# Designing a minibinder for a phosphate transporter subunit

The target is a bacterial phosphate ABC transporter ATP-binding protein.

Target sequence: MAIISRSDRRERQSPASHVFGPAQETKGDLVVAQSLSNHENAKHVLEAKGLGIYYGDFRAVADVNIPIKRHKITAIIGPSGCGKSTLLRAFNRMNELVPGTNIEGEVLFDGENLYDSVVDPVEVRYRIGMVFQKPNPFPKSIYENIAWGARIHGFKGKMDDLVESCLRQAALWDEVKDKLNQSGLALSGGQQQRLCIARTLAVQPEVILMDEPASALDPIATLKIEELMQELKKNYTIVIVTHNMQQAARVSDYTAMMMLTDREAHSGTVIEFDETTRIFTNPKDKRTEDYVTGRFG

Starting binder: MREALKKLQEFLKRVVAGDWSEEEKKELLEIMKDTLESLDKKERKKLRKKINRTFMVYRMMSGNEEIFKFFDEYEKVYEEVERERR

Here is the predicted structure of the unmutated complex.
Amino acid sequence: MAIISRSDRRERQSPASHVFGPAQETKGDLVVAQSLSNHENAKHVLEAKGLGIYYGDFRAVADVNIPIKRHKITAIIGPSGCGKSTLLRAFNRMNELVPGTNIEGEVLFDGENLYDSVVDPVEVRYRIGMVFQKPNPFPKSIYENIAWGARIHGFKGKMDDLVESCLRQAALWDEVKDKLNQSGLALSGGQQQRLCIARTLAVQPEVILMDEPASALDPIATLKIEELMQELKKNYTIVIVTHNMQQAARVSDYTAMMMLTDREAHSGTVIEFDETTRIFTNPKDKRTEDYVTGRFG
Amino acid sequence: MREALKKLQEFLKRVVAGDWSEEEKKELLEIMKDTLESLDKKERKKLRKKINRTFMVYRMMSGNEEIFKFFDEYEKVYEEVERERR
């Protein structure tokens, strides 16, 4: 059952845009309803609306409202333990693998609520891929790491061409083209992560969620991942969780700042969302300013 | 057909959580085999696509090697059904 339309050119109206611009001349009103209002063409591929996430009785994430713009990189930043990965995983329903998970609000994918009872979660996770913090290549050859999913999914073209294309898009082809039948596990950590990215591309997802994709890598490998992301966003939408402020500032187009609430007993929420340049140079919320400048207290 | 896919998704979710048994897996394989045997060739191919996508998605979301092992067991069942209907 294919609930999510891939080629539907109709776009859903999004009422929950929280992008705000510089303060207007209105007295004390820092919310600029017109800022970035050109989103009315529904260029948001994903959108969280009043999103809350419970694990049992624990409300891990509360009342999140953010848009994810098509073919852009959106970063989620904030202190450790504030719910960044929990929020990220809600975009492809991965949280539902944890028993006792309950969702409030909506996550719209091209206007369709992913959590509607008629939506097949397998189809969601097929179209919205995930790259994990720890590289997790299959215990298979480099070639089979990419080919296996495409083959069992029914890819009809030339597999060699697909594998080369995915490895080129992941900036790995020139490093491994002469050893494709060697194990993916024999690669360096940075190469393994790019192999995992290549594997994700093989089924042509619309969105790639990245959960701290470079945190386990040395600085050279980290830069390669960041450069790769710049090329990928030309054809893919990317949401990245990172605690590395310099990485968020370098790679992302938009940034969502998360913090724990004071009296909600440690529920995370998005306190500010804006263009990345704005978040890192002139944020609106003092807590955002303190976090990005290192005055976190 | 829809029931078999739902049972597969529920079982693989439990495999990811580490809460499954060989008896449950065996029962599911028999349900899948019975379902495949009851379908014509066109419908079996359609069901195969959905089953394969389900295995792929759950393997990509988890490092659990039992999912690969179970997929191999399922593939043998599918091939057996196809061979007998040749």

Every structure and outcome here is a computer prediction, and none has been measured.

## The binder's third helix and its neighbors

What happens if the binder changes Y to L at position 58 and R to V at position 59? Y58 touches target L97 and hydrogen-bonds to target R125, while R59 rests on target F138. Predicted affinity decreases. L58 keeps L97 but cannot supply the hydrogen bond, and V59 touches F138 and target W148. Binder Q9 and K13 also lose their contacts, so the cost may extend beyond the substituted sites.

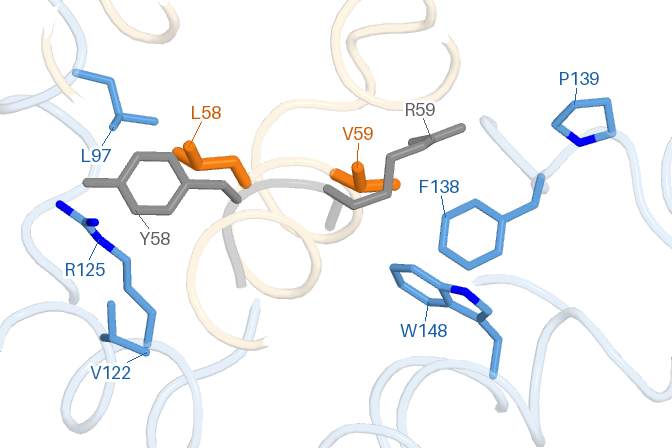
Y to L at position 58 and R to V at position 59 near target L97, R125 and F138, with old side chains gray, new ones orange and target residues blue. These views use one predicted model apiece and draw its polar contacts as dashes; the text counts only contacts that most of the models share.

How does Y to F at position 58 fare alongside E to A at position 65? The tyrosine bonds to target R125, and E65, on the fourth helix, touches target P139. The result is a large predicted loss, with no reliable placement of the binder. The missing tyrosine hydroxyl could matter, but so could the shortened side chain at 65.

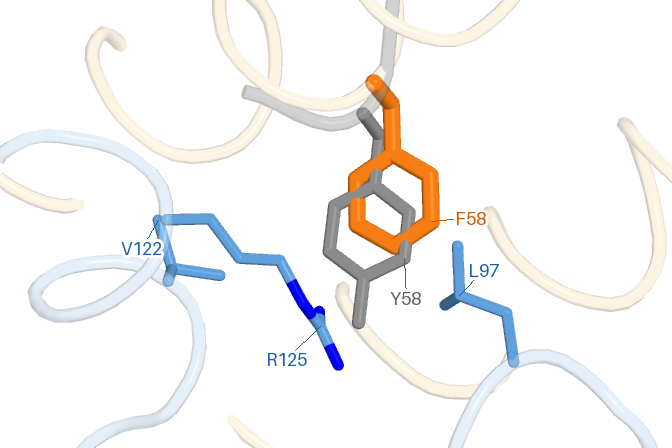
Y to F at position 58, beside target L97, V122 and R125.

What about R to M at position 2 with M to T at position 61? R2 has no lasting contact, whereas M61 lies against target M94, L97 and R125. This variant is predicted to bind more weakly. M2 stays free, and T61 retains only M94, suggesting that threonine is too short to cover this patch.

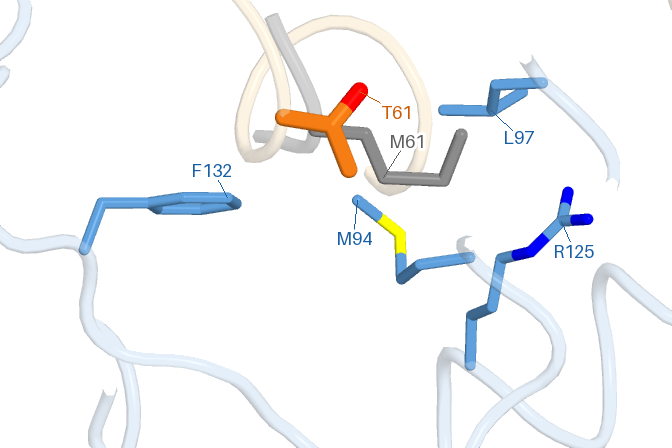
M to T at position 61, among target M94, L97, R125 and F132.

Do R to Q at position 2 and K to L at position 50 matter, when neither original residue steadily touches the target? Together they are predicted to impair binding. Neither replacement makes a steady contact, so the interface offers no explanation.

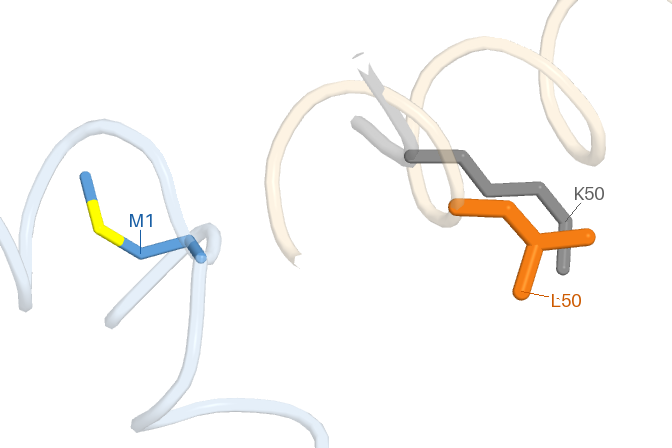
K to L at position 50, shown with target M1.

Suppose the binder takes R to Y at position 53 and Y to L at position 58? R53 forms a salt bridge with target E123, hydrogen-bonds to H153 and touches V122 and Y126, while Y58 meets target L97 and R125. Predicted affinity decreases sharply, and the model finds no convincing arrangement. Removing both the charge pairing and the tyrosine's hydrogen bond is a plausible cause.

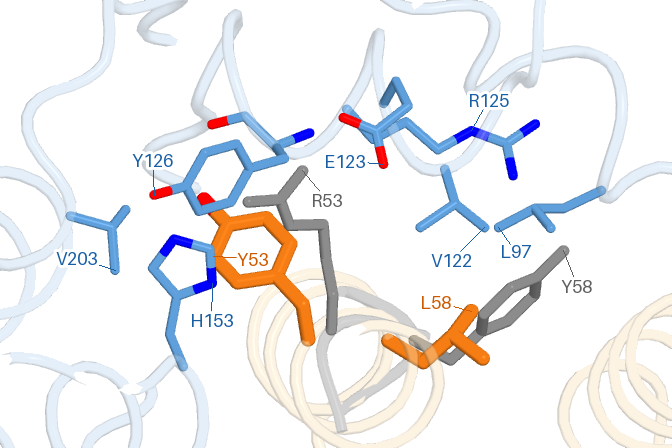
R to Y at position 53 and Y to L at position 58, overlaid on the earlier pose near target E123, R125 and Y126.

## Around target W148

What follows from R to Q at position 2 combined with F to Q at position 68? R2 is out of contact, and F68 sits against target F138, K140 and W148. There is a predicted gain, and this variant becomes the best design so far. Q68 touches K140 and W148, and Q2 remains free. A polar amide may suit this spot beside a lysine better than a ring, although the two substitutions are not separated.

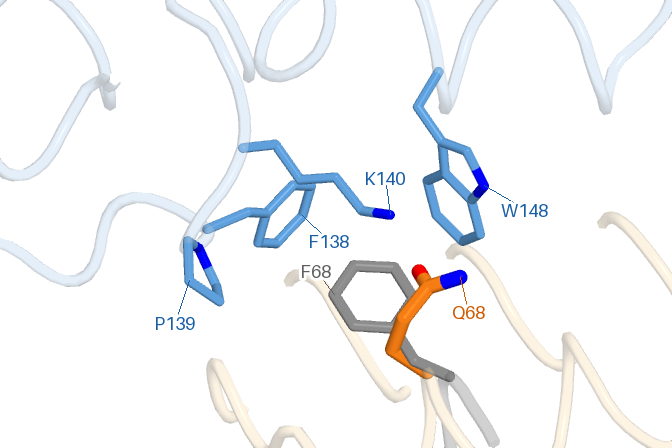
F to Q at position 68, near target F138, K140 and W148.

And if Q to R at position 2 restores the arginine, together with M to I at position 56? Q2 has no steady partner, while M56 nestles among target Y126, W148, G149, I152 and V203. Predicted affinity increases, and both substitutions carry forward. I56 trades V203 for target H153, and binder M61 gains target F132. Since R2 again makes no lasting contact, a snugger fit of the branched isoleucine is the likelier explanation.

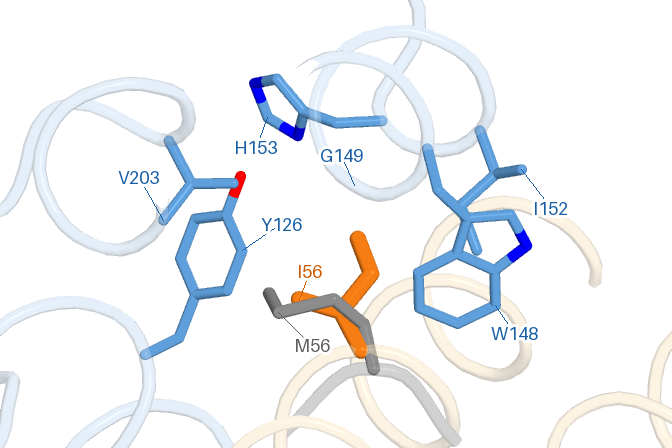
M to I at position 56, surrounded by target Y126, W148, I152 and H153.

## The edges of the interface

Does reversing a charge, K to D at position 13, make a difference? The lysine, on the first helix, leans on target L97. The score is essentially unchanged, and K13 stays. D13 only grazes L97, while binder M60 picks up target V203. The lysine's contact seems to contribute little.

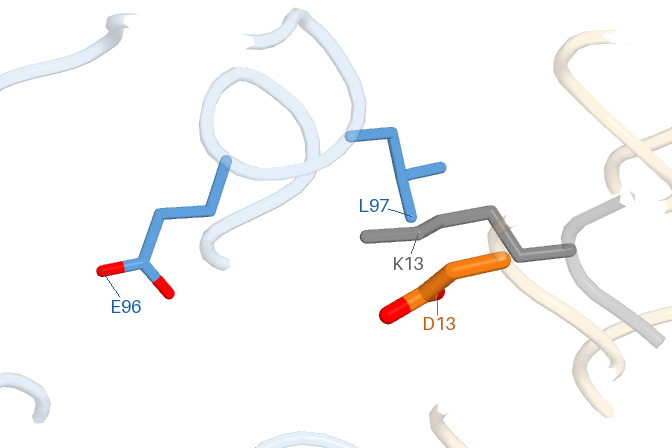
K to D at position 13, near target E96 and L97.

What does E to Q at position 65 do? In the best design so far, E65 only brushes target P139. Predicted binding is about the same, so glutamate remains. Q65 settles against P139, and binder M60 again reaches target V203. The negative charge appears dispensable here.

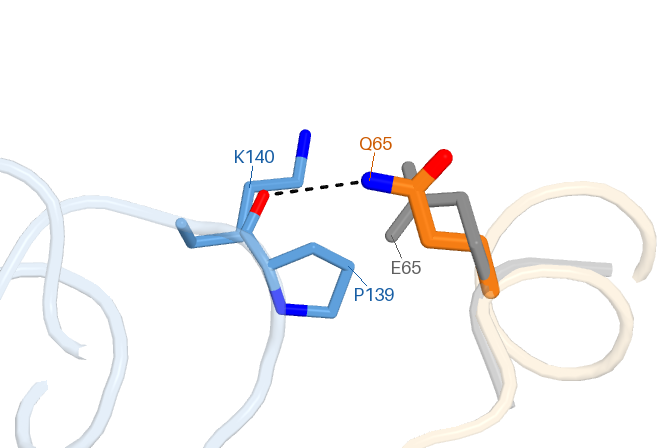
E to Q at position 65, beside target P139 and K140.

## Binder positions 60 and 68, and the contact with target D120

How does the binder respond to M to V at position 60? M60 touches target R199 and T200 and has a backbone hydrogen bond with target N136. The variant is inferior by the score. V60 preserves that bond and the R199 contact but exchanges T200 for F138. The smaller side chain probably fills this space less well.

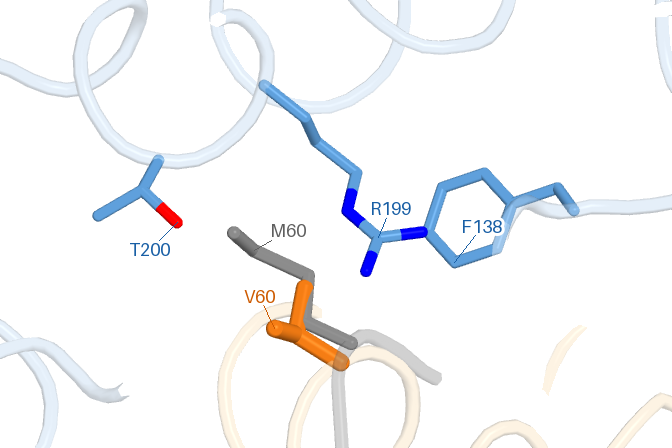
M to V at position 60, near target F138, R199 and T200.

What comes of Q to V at position 68? In the best design so far, Q68 both rests on target W148 and hydrogen-bonds to it. The substitution brings a predicted loss. V68 still touches W148 but, like the original phenylalanine, has no polar group for that bond, which may explain the preference for glutamine. Binder I56 also loses W148, and binder M61 loses target F132.

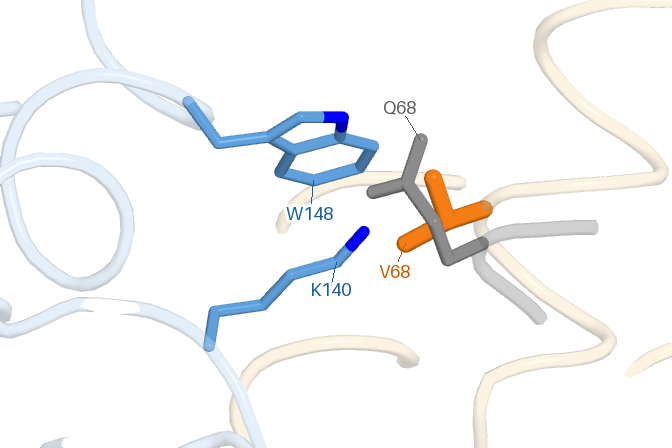
Q to V at position 68, next to target K140 and W148.

What if Q to E at position 9 accompanies Q to N at position 68? Q9 hydrogen-bonds to target D120 and touches V122, and Q68 bonds to target W148. The variant is predicted to bind far more weakly, and its position on the target is uncertain. E9 might repel D120, or the shorter N68 might fall short of W148; this pair cannot distinguish the two.

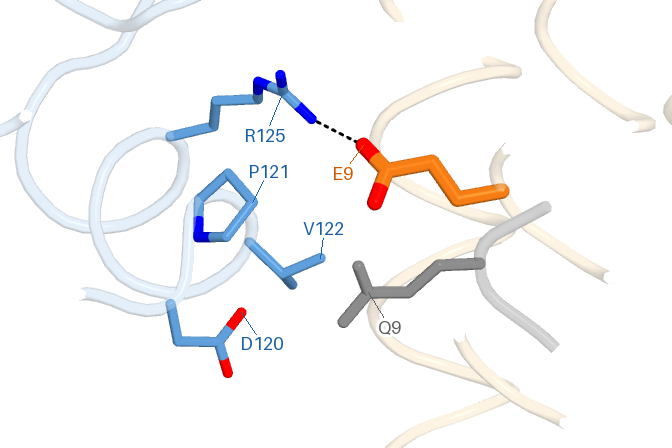
Q to E at position 9, near target D120, V122 and R125.

Where does M to F at position 60 lead? The methionine still lies against target R199 and T200. This substitution is predicted to improve binding and joins the best design so far. F60 keeps the backbone bond with target N136 and touches F138, W148, R199 and V203. Its ring likely fills a largely hydrophobic pocket, consistent with the poorer showing of valine.

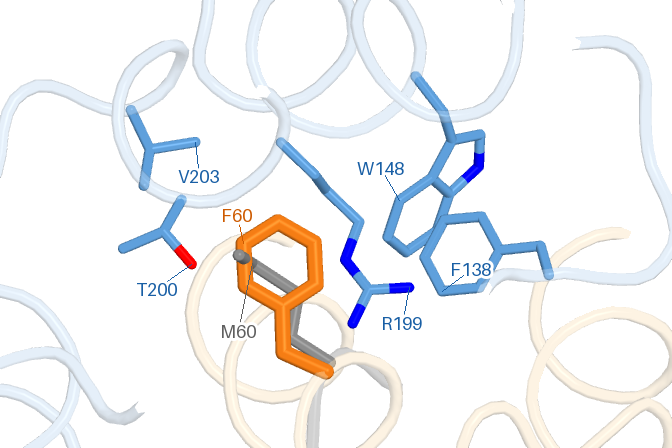
M to F at position 60, among target F138, W148, R199 and V203.

## Charged binder residues at positions 53 and 13

What is the effect of R to D at position 53? R53 now touches target Y126 and E123, forming a salt bridge with the latter. The predicted loss is large. D53 keeps Y126 and hydrogen-bonds to target H153, but the salt bridge disappears. This single substitution suggests that a positive charge is valuable beside E123, where an acid may be repelled.

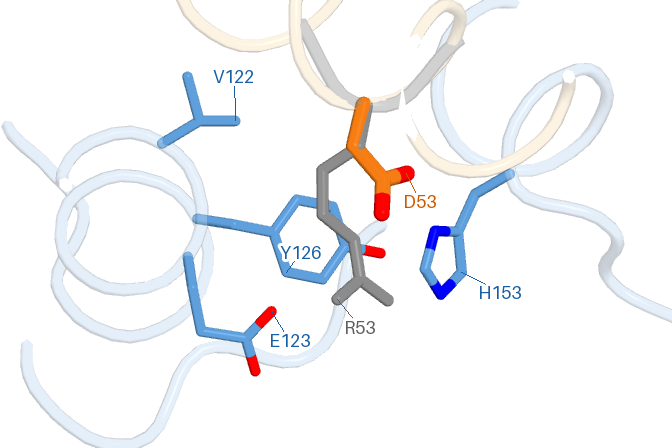
R to D at position 53, near target E123, Y126 and H153.

How about K to A at position 13, where the lysine still touches target L97? Predicted affinity holds about level, and K13 is retained. A13 scarcely reaches L97, which, like the aspartate result, points to a tolerant position.

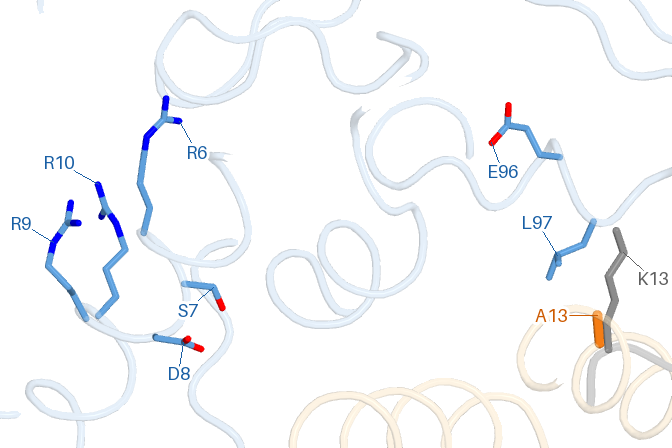
K to A at position 13, with target E96, L97 and residues R6 to R10.

## What the target asks of a binder

The overall best design carries M to I at position 56, M to F at position 60 and F to Q at position 68. It is far superior to the start by the score, and its interface is modelled with confidence.

Final binder: MREALKKLQEFLKRVVAGDWSEEEKKELLEIMKDTLESLDKKERKKLRKKINRTFIVYRFMSGNEEIQKFFDEYEKVYEEVERERR

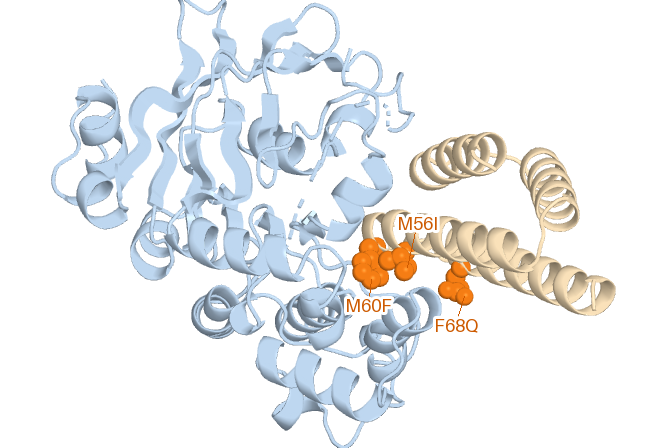
The final complex, with the target pale blue, the binder pale orange and side chains that differ from the start as orange spheres.

The predictions favor a hydrophobic core on the binder's third helix: a branched isoleucine at 56 between target Y126, W148 and I152, and an aromatic ring at 60 against target F138, W148, R199 and V203. Around it, they favor arginine at 53 to pair with target E123 and glutamine at 68 to hydrogen-bond with target W148.

With less certainty, because the evidence comes from paired substitutions, they support keeping a long methionine at 61 on target M94 and L97, tyrosine at 58 for target R125, and glutamine at 9 for target D120. Binder positions 13 and 65 tolerate the single substitutions tried. The clearest things to avoid, by these predictions, are an acid at 53 and a small valine at either 60 or 68.